# Interface mutations in a minibinder against a Bacteroidales Rieske domain-containing protein

The target is a Rieske domain-containing protein from Bacteroidales, and the sequence used may represent only one of its domains. The binding site consists mostly of loops, with a few helix and strand residues.

Target sequence: MFIASSCGKEEERNVIPVEQVNFKLNLAYADQILRTPGNSKEYINGKYPVLVGEYLGYGGLLIVNSFYATDRPDLLAYDLSCPYEALRSVLVKASDDGNAKCSKCGRIYNLMEKGRVISESSDLHLQRYSVSPTSNPDVFYVTR

Starting binder, 64 residues long: ALSPRYERAFQRYLADVRVEQEAFLKRYERIGPSSKEGQRRFAAALRKQKRASKAFQKRAAKIP

Modelled complex:
Amino acid sequence: MFIASSCGKEEERNVIPVEQVNFKLNLAYADQILRTPGNSKEYINGKYPVLVGEYLGYGGLLIVNSFYATDRPDLLAYDLSCPYEALRSVLVKASDDGNAKCSKCGRIYNLMEKGRVISESSDLHLQRYSVSPTSNPDVFYVTR
Amino acid sequence: ALSPRYERAFQRYLADVRVEQEAFLKRYERIGPSSKEGQRRFAAALRKQKRASKAFQKRAAKIP
């Protein structure tokens, strides 16, 4: 096995631990802020109340309605944990410029571009989750 | 559940948001999203929209 053939990104230092994600969004009620394109809401794990059977991933959820949404919400879901620090308590915070910034290392992630880091040249990304619509236009589920 | 009055106010507000989004997207496609100018214009557009969202929420809090 040759060392030179495996240099580069094979030693990614930071992987967010895998946790369950199952969380209901209701834009007619608690999650109304998400009806507006460009708005976001943070659901910090251990602080935001959840129902039995609901799980907020590792650090929690950052839900964004895409700035490019038109008639309907285009909801994007990320884990709040910084993927570089990979600690449950070290979170990114959404900024007013469409990015999220880590509270500890200061890395910046573009929320409109799949959470990719933009403060450095690497493949680092916020952990993403799926958002599924339902027959009720105000209700969505966030799942892994 | 949202009242019919709230929903009408929200739809009027959202129509204004759409007008601004369409105008921005036309210019943004020509400038390019990865350029510094494109990034500055996106941030400005988002800040404007967030201010409008906050103003709407303040008005909407008065809807019975």
């Amino acid at each position: 096995m040759f060392i030179a053939s495996s240099c580069g990104k094979e030693e990614e230092r930071n992987v967010i631990p895998v946790e369950q994600v199952n969380f209901k969004l209701n834009l007619a009620y608690a999650d109304q802020i998400l009806r507006t394109p460009g708005n976001s809401k943070e659901y910090i794990n251990g602080k935001y109340p959840v129902l039995v059977g609901e799980y907020l991933g590792y650090g929690g959820l950052l839900i964004v309605n895409s700035f490019y949404a038109t008639d309907r919400p285009d909801l994007l879901a990320y884990d709040l944990s910084c993927p570089y620090e990979a600690l449950r308590s070290v979170l990114v915070k959404a900024s007013d410029d469409g990015n999220a910034k880590c509270s500890k290392c200061g890395r910046i992630y573009n929320l409109m571009e799949k959470g990719r880091v933009i403060s450095e040249s690497s493949d680092l990304h916020l952990q993403r989750y799926s958002v599924s619509p339902t027959s009720n236009p105000d209700v969505f589920y966030v799942t892994r | 559940a949202l009242s019919p009055r709230y929903e009408r106010a929200f739809q009027r507000y959202l129509a204004d948001v759409r007008v601004e989004q369409e105008a921005f997207l036309k210019r943004y496609e020509r400038i390019g999203p990865s350029s510094k100018e494109g990034q500055r214009r996106f941030a400005a557009a988002l800040r404007k929209q967030k201010r409008a969202s906050k103003a709407f929420q303040k008005r909407a809090a008065k809807i019975p």

The binder's two helices meet three main stretches of the target: Ala28 to Asn39, the loop from Phe67 to Asp71, and the acidic pair Asp96 and Asp97. All structures and outcomes here are computed, so statements about binding describe the quality of a predicted interface and rest on no experiment. Each candidate is made from the best design so far, called the reference, and compared with it.

## Glu7Phe/Arg18Pro

Both mutations replace salt-bridging residues in binder helix 1, where Glu7 pairs with target Arg35 and Arg18 with target Asp71. The variant shows far poorer predicted binding, and the starting design remains the reference.

The candidate cannot be placed reliably on the target. Two charge pairs are removed and proline tends to disrupt a helix, so either mutation could be responsible.

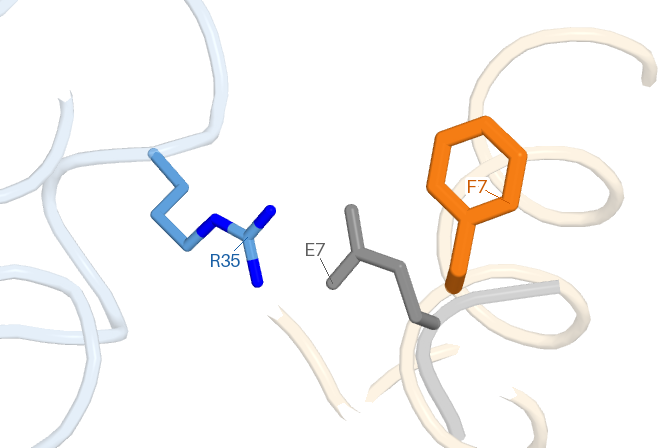
Glu7Phe beside target Arg35, with the variant laid onto the earlier design's pose, the old side chain in gray, the new one in orange and the target in blue. Dashes in these pictures mark polar contacts in a single prediction; some don't hold up in repeat predictions, and the text doesn't count them.

## Gln21Met/Ser53Ala

Gln21, in binder helix 1, hydrogen-bonds to the backbone of target Phe67 and Ala69, while Ser53, in helix 2, hydrogen-bonds to target Asn39. The variant loses predicted affinity and is set aside.

No dependable binding geometry emerges. Neither new side chain can donate a hydrogen bond, which may explain the loss.

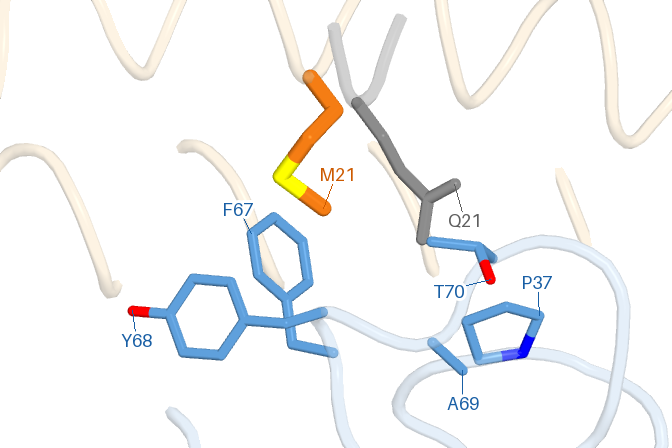
Gln21Met with target Pro37 and Phe67 to Thr70.

## Phe42Leu/Leu46His

In binder helix 2, Phe42 rests against target Phe67, Tyr68 and Met112, and Leu46 against target Gly38, Asp96 and Asp97. The two mutations are expected to lower affinity sharply, and neither is kept.

The modelled complex is too uncertain to assign contacts. A smaller residue at 42 and a more polar one at 46 plausibly weaken the nonpolar center of the interface.

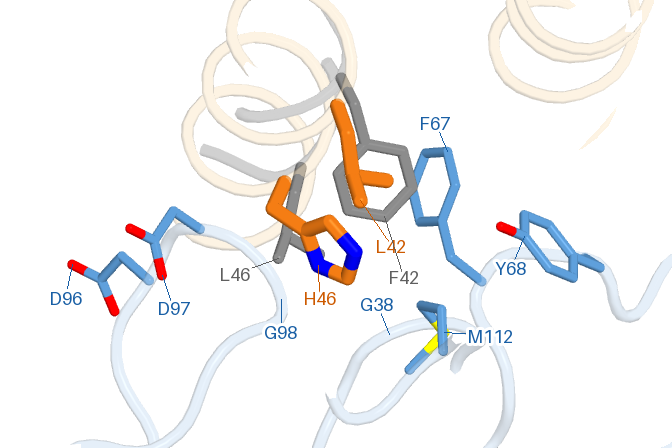
Phe42Leu and Leu46His among target Gly38, Phe67, Tyr68, Asp96, Asp97 and Met112.

## Tyr13Phe/Arg18Lys

These conservative mutations in helix 1 affect Tyr13, which contacts target Thr36, and Arg18, the partner of target Asp71. After both, the predicted affinity is higher, and the candidate becomes the reference.

Phe13 and Lys18 retain those interactions, and binder Ser53 now also touches target Thr36. The tyrosine hydroxyl appears dispensable, but such similar contacts do not reveal which mutation helps.

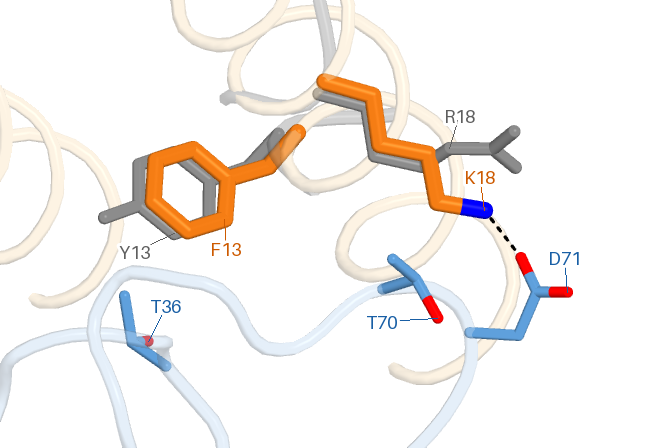
Tyr13Phe and Arg18Lys with target Thr36, Thr70 and Asp71.

## Lys18Arg/Ala43Lys

Binder Lys18, paired with target Asp71, returns to arginine, and Ala43 in helix 2, which touches target Asp97, becomes lysine. Versus the reference, this variant is predicted to be the weaker binder and is dropped.

Arg18 hydrogen-bonds to the backbone of target Thr70 and Asp71 in place of the salt bridge. Lys43 touches target Asp97 without forming a charge pair, and binder Ser53 leaves target Thr36. The missing salt bridge may contribute, although the two mutations are not separated.

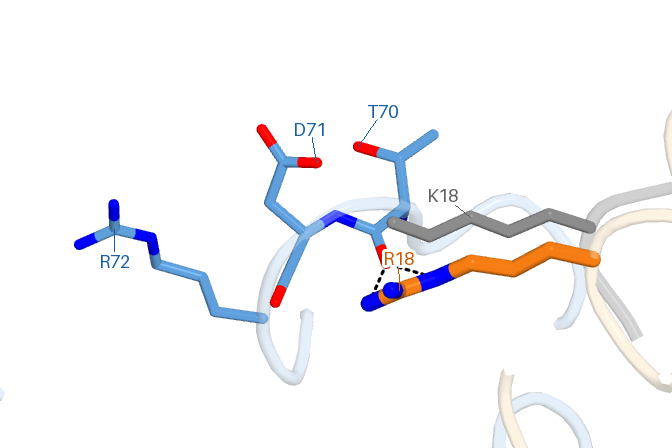
Lys18Arg near target Thr70, Asp71 and Arg72.

## Phe10Gln/Ala45Leu

Phe10 in binder helix 1 lies against target Arg35, and Ala45 in helix 2 grazes target Phe67. There is reason to expect that Phe10Gln/Ala45Leu makes binding weaker, so the reference stands.

Gln10 keeps contact with target Arg35 and adds a hydrogen bond, while Leu45 presses on target Phe67. Other contacts form, but binder Phe13 leaves target Thr36, binder Phe42 leaves target Tyr68, and binder Gln21 shifts its backbone partner from target Phe67 to Pro37. This rearrangement may cost more than the new contacts provide.

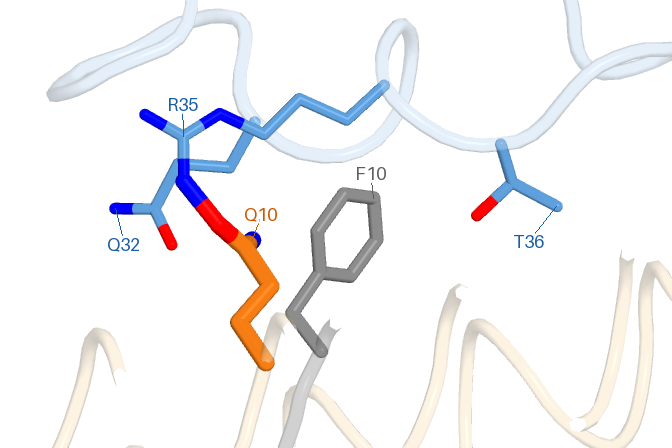
Phe10Gln with target Gln32, Arg35 and Thr36.

## Gln21Arg

In the reference, binder Gln21 lies against target Phe67 and hydrogen-bonds to its backbone. The Gln21Arg variant shows better predicted binding and is adopted as the reference.

Arg21 contacts target Pro37 and Phe67 and hydrogen-bonds to the backbone of both Phe67 and Ala69. Arginine probably suits this loop because its long side chain supplies packing surface and ends in several donors for exposed carbonyl groups.

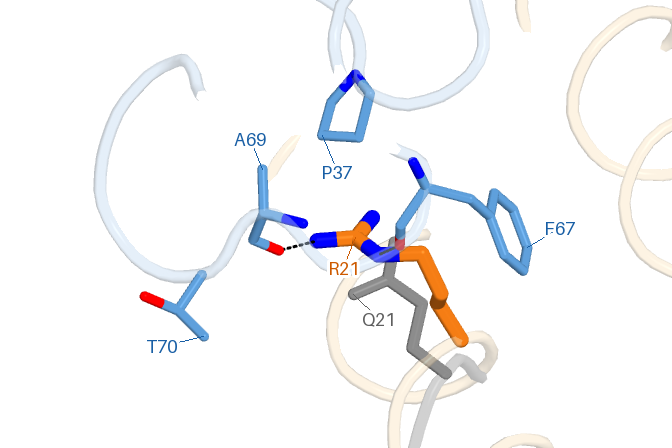
Gln21Arg with target Pro37, Phe67, Ala69 and Thr70.

## Leu46Lys

Binder Leu46 sits among target Gly38, Phe67, Asp96 and Asp97. The Leu46Lys variant loses a great deal of predicted affinity and is not carried forward.

Lys46 hydrogen-bonds to the backbone of target Gly38, loses touch with Asp97 and forms no salt bridge to either aspartate. Despite its acidic neighbors, this site seems to need nonpolar packing, and enclosing a charge there is probably costly.

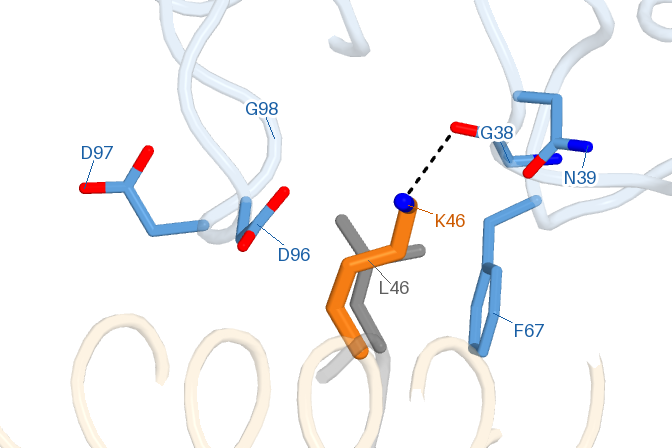
Leu46Lys among target Gly38, Asn39, Phe67, Asp96 and Asp97.

## Ala1Ser/Ser53Tyr

The binder's N-terminal Ala1 brushes target Ala28 and Tyr29, and Ser53 has only marginal contact with target Thr36 and Asn39. Ala1Ser/Ser53Tyr is expected to raise affinity greatly, and both mutations enter the reference.

Ser1 makes a backbone hydrogen bond to target Tyr29, and Tyr53 covers target Ile33 and Thr36. Binder Leu14 and Lys50 also gain contacts, with target Thr36 and Asp96 respectively. The ring plausibly fills space that serine leaves open, though this candidate alone cannot apportion the gain.

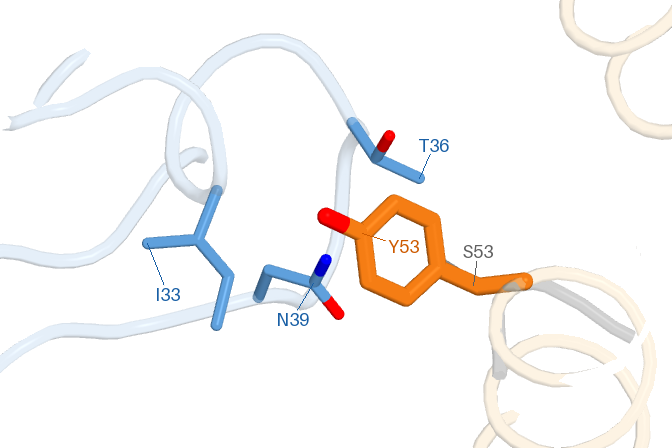
Ser53Tyr with target Ile33, Thr36 and Asn39.

## Leu46Met/Lys54Arg

In helix 2, Leu46 contacts target Gly38, Phe67, Asp96 and Asp97, whereas Lys54 has no consistent partner. After Leu46Met/Lys54Arg, the computed affinity is about the same, and the reference is retained.

Met46 trades target Asp96 for Gly98, and Arg54 forms a salt bridge with target Asp96. Binder Arg47 adds a backbone hydrogen bond to target Asp96 and a salt bridge to Asp97. These polar links bring no evident benefit, perhaps because water competes for them.

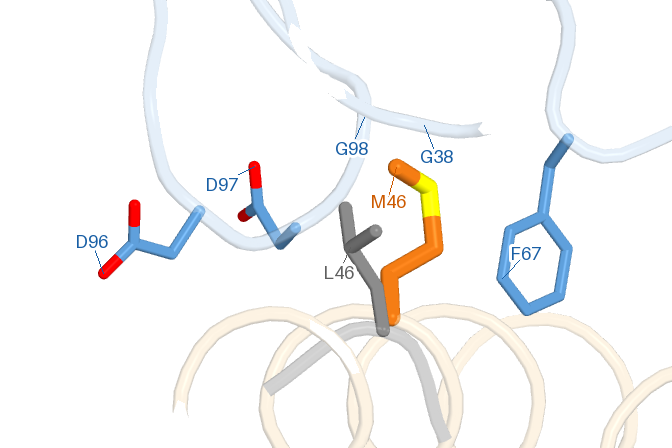
Leu46Met among target Gly38, Phe67 and Asp96 to Gly98.

## Lys54Arg

Here binder Lys54, which makes no lasting contact with the target, is mutated alone. Versus the reference, the variant is predicted to be a roughly equal binder and is not adopted.

Arg54 also lacks a stable partner, so its salt bridge in the preceding candidate does not appear to be a dependable feature.

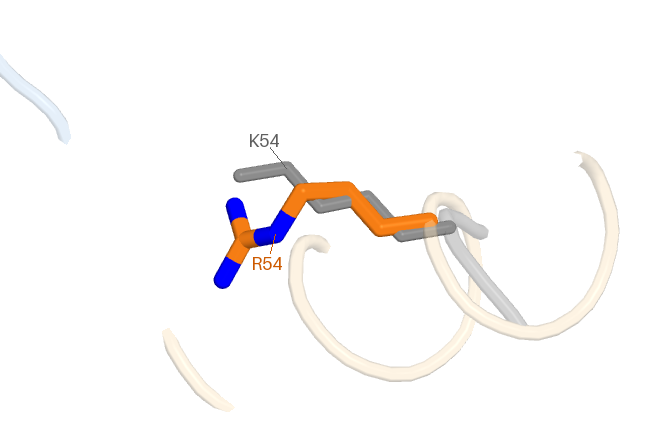
Lys54Arg, with no target residue near enough to be drawn.

## Leu46Met/Tyr53Ser

Methionine replaces binder Leu46, next to target Gly38 and Phe67, and serine replaces Tyr53, which covers target Ile33 and Thr36. There is reason to expect that this pair makes binding much weaker, and it is rejected.

Met46 sits as it did before, and Ser53 hydrogen-bonds to target Asn39. Binder Leu14, Arg21 and Leu25 lose their respective contacts with target Thr36, Pro37 and Phe67. Since methionine was tolerated earlier, removal of the ring is the likelier cause.

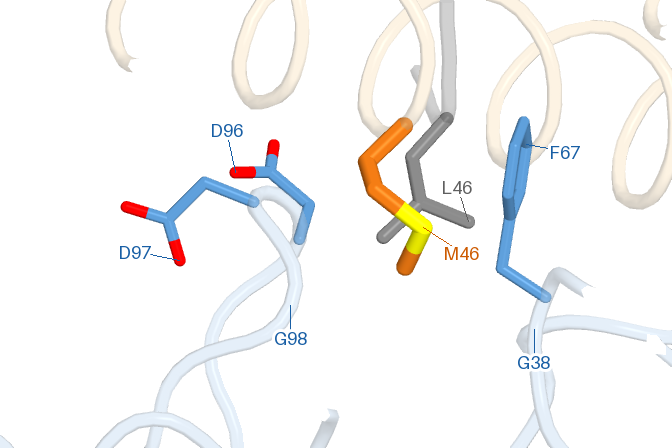
Leu46Met with target Gly38, Phe67, Asp96, Asp97 and Gly98.

## Phe42Ile

Binder Phe42 lies against target Phe67 and Met112. The Phe42Ile variant shows poorer predicted binding, so phenylalanine stays.

Ile42 touches target Tyr68 instead. Along helix 2, Ala43 loses target Asp97 and Leu46 loses target Asp96, while binder Arg47 gains contacts with both. A shorter, branched side chain apparently cannot span the surface that the flat ring covers.

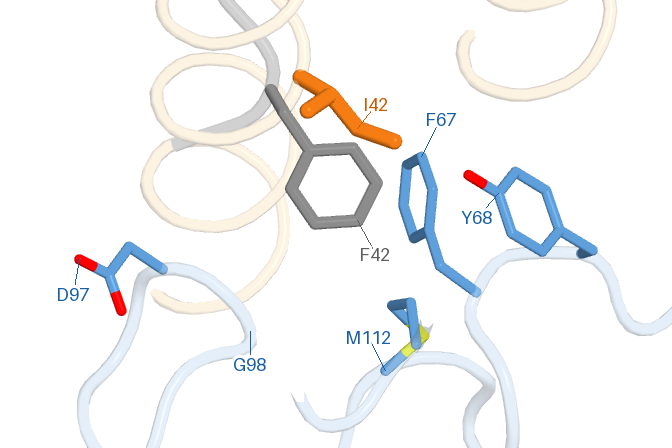
Phe42Ile near target Phe67, Tyr68 and Met112.

## Arg21Phe

Binder Arg21 contacts target Pro37 and Phe67 and hydrogen-bonds to the backbone of Phe67 and Ala69. In the prediction, the Arg21Phe variant loses affinity heavily, and arginine is kept.

No reliable placement is obtained. Phenylalanine, like the methionine tried earlier, has no side-chain donor, which suggests that this position needs hydrogen bonding as well as bulk.

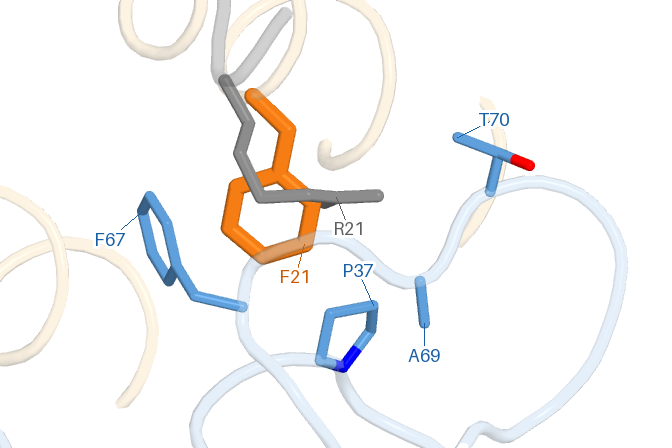
Arg21Phe with target Pro37, Phe67, Ala69 and Thr70.

## Glu22Met/Leu46Met

Glu22 in binder helix 1 just reaches target Thr70, and Leu46 occupies the site between target Gly38, Phe67 and the acidic pair. Glu22Met/Leu46Met is expected to leave affinity essentially intact, and the reference is unchanged.

Met22 rests on target Thr70, and Met46 again reaches target Gly98. Binder Arg47 gains a salt bridge to target Asp97, while binder Lys50 leaves target Asp96. These changes may be minor or may offset each other.

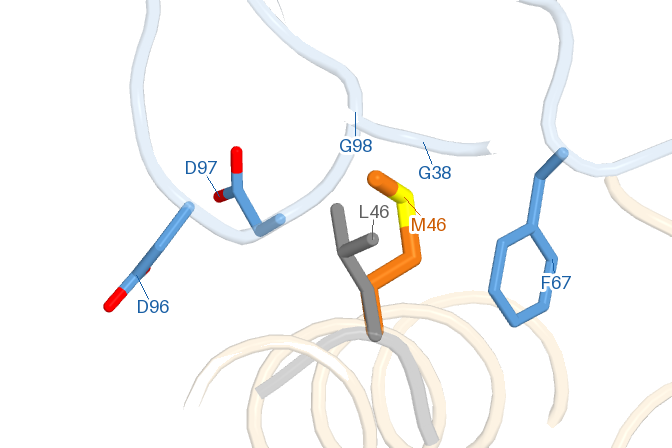
Leu46Met beside target Gly38, Phe67 and Asp96 to Gly98.

## Leu46Met

This candidate changes only binder Leu46, which touches target Gly38, Phe67, Asp96 and Asp97. After Leu46Met, the modelled affinity is about the same, and leucine is retained.

Met46 exchanges target Asp96 for Gly98 and keeps the other contacts, so either nonpolar chain seems to fit. Leu46Met/Tyr53Ser differs from this candidate only at position 53, which ties its large predicted loss to Tyr53Ser.

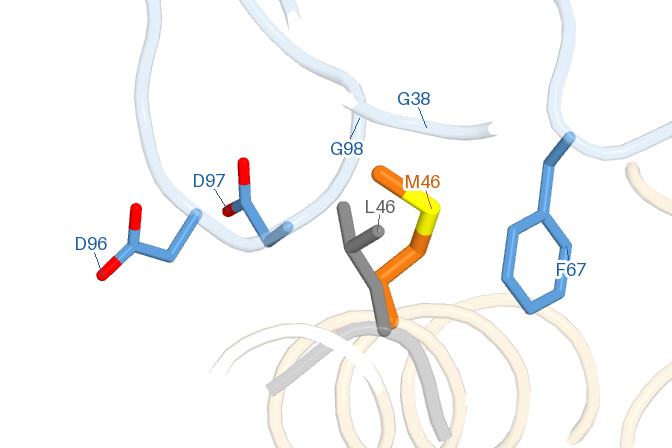
Leu46Met with target Gly38, Phe67, Asp96, Asp97 and Gly98.

## Glu22Met

Binder Glu22, in glancing contact with target Thr70, is now mutated alone. Versus the reference, the variant is predicted to bind about equally well and is not carried forward.

Met22 makes fuller contact with target Thr70, but this position probably lies too near the rim for that to matter.

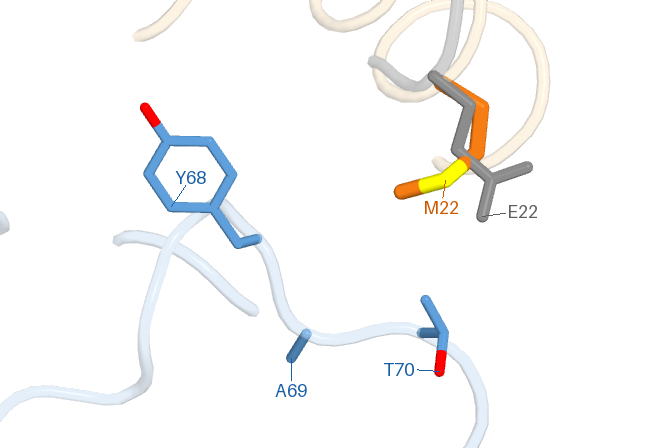
Glu22Met near target Tyr68, Ala69 and Thr70.

## Arg47His

Arg47 in binder helix 2 lies against target Asp96 and forms a salt bridge with it. There is reason to expect that Arg47His makes binding neither appreciably stronger nor weaker, and the reference stands.

His47 scarcely reaches target Asp96, and binder Lys50 takes over the salt bridge. The neighboring basic residue may compensate for the lost arginine.

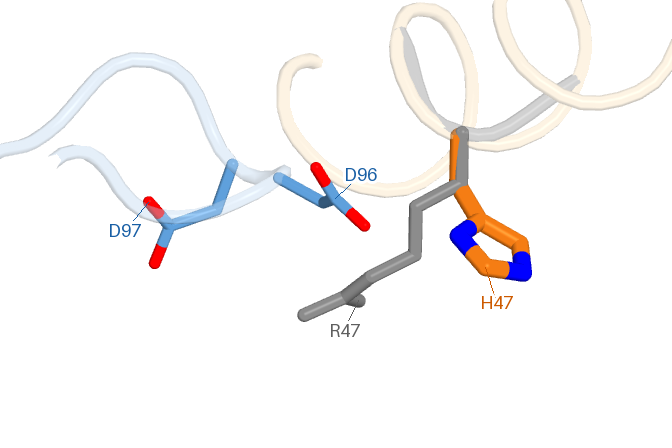
Arg47His with target Asp96 and Asp97.

## Tyr53Ser/Ala60Leu

Binder Tyr53 covers target Ile33 and Thr36, while Ala60, farther along helix 2, has no regular target contact. The variant shows far poorer predicted binding and is discarded.

Ser53 again hydrogen-bonds to target Asn39. Leu60 skims target Gln32, which binder Phe10 now also contacts. As with the other Tyr53Ser candidate, the hydrogen bond seems a poor substitute for the ring's packing.

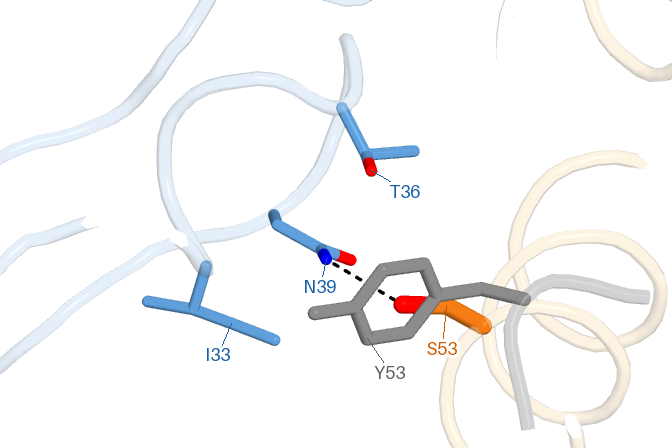
Tyr53Ser with target Ile33, Thr36 and Asn39.

## The final design and what the target favors

The best design overall is the reference established by Ala1Ser/Ser53Tyr. It carries Ala1Ser/Tyr13Phe/Arg18Lys/Gln21Arg/Ser53Tyr, has a confidently modelled interface, and is predicted to bind far better than the starting design.

Final sequence: SLSPRYERAFQRFLADVKVEREAFLKRYERIGPSSKEGQRRFAAALRKQKRAYKAFQKRAAKIP

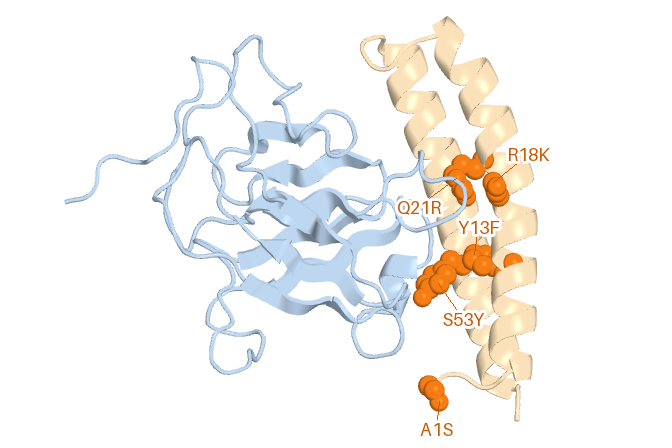
The whole final complex, with the target in pale blue, the binder in pale orange and the side chains that differ from the start as orange spheres.

The predictions favor a binder that surrounds target Phe67 and hydrogen-bonds to the backbone of its loop. Binder position 21 does best with a long hydrogen-bond donor, with arginine ahead of glutamine and far ahead of phenylalanine. Position 42 favors an aromatic ring, and position 46 a nonpolar chain such as leucine or methionine. At position 53, tyrosine covering target Ile33 and Thr36 is strongly preferred to serine.

Evidence from paired mutations, which is less certain, supports keeping binder Glu7 and Phe10 against target Arg35, Phe13 against target Thr36, and Lys18 opposite target Asp71. Binder positions 22, 47 and 54 tolerate the substitutions tried, and extra salt bridges to the target's acidic pair bring no predicted gain.

The predictions argue against lysine at 46, a side chain without donors at 21, and removal of the ring at 42 or 53. Proline within helix 1 is probably also best avoided.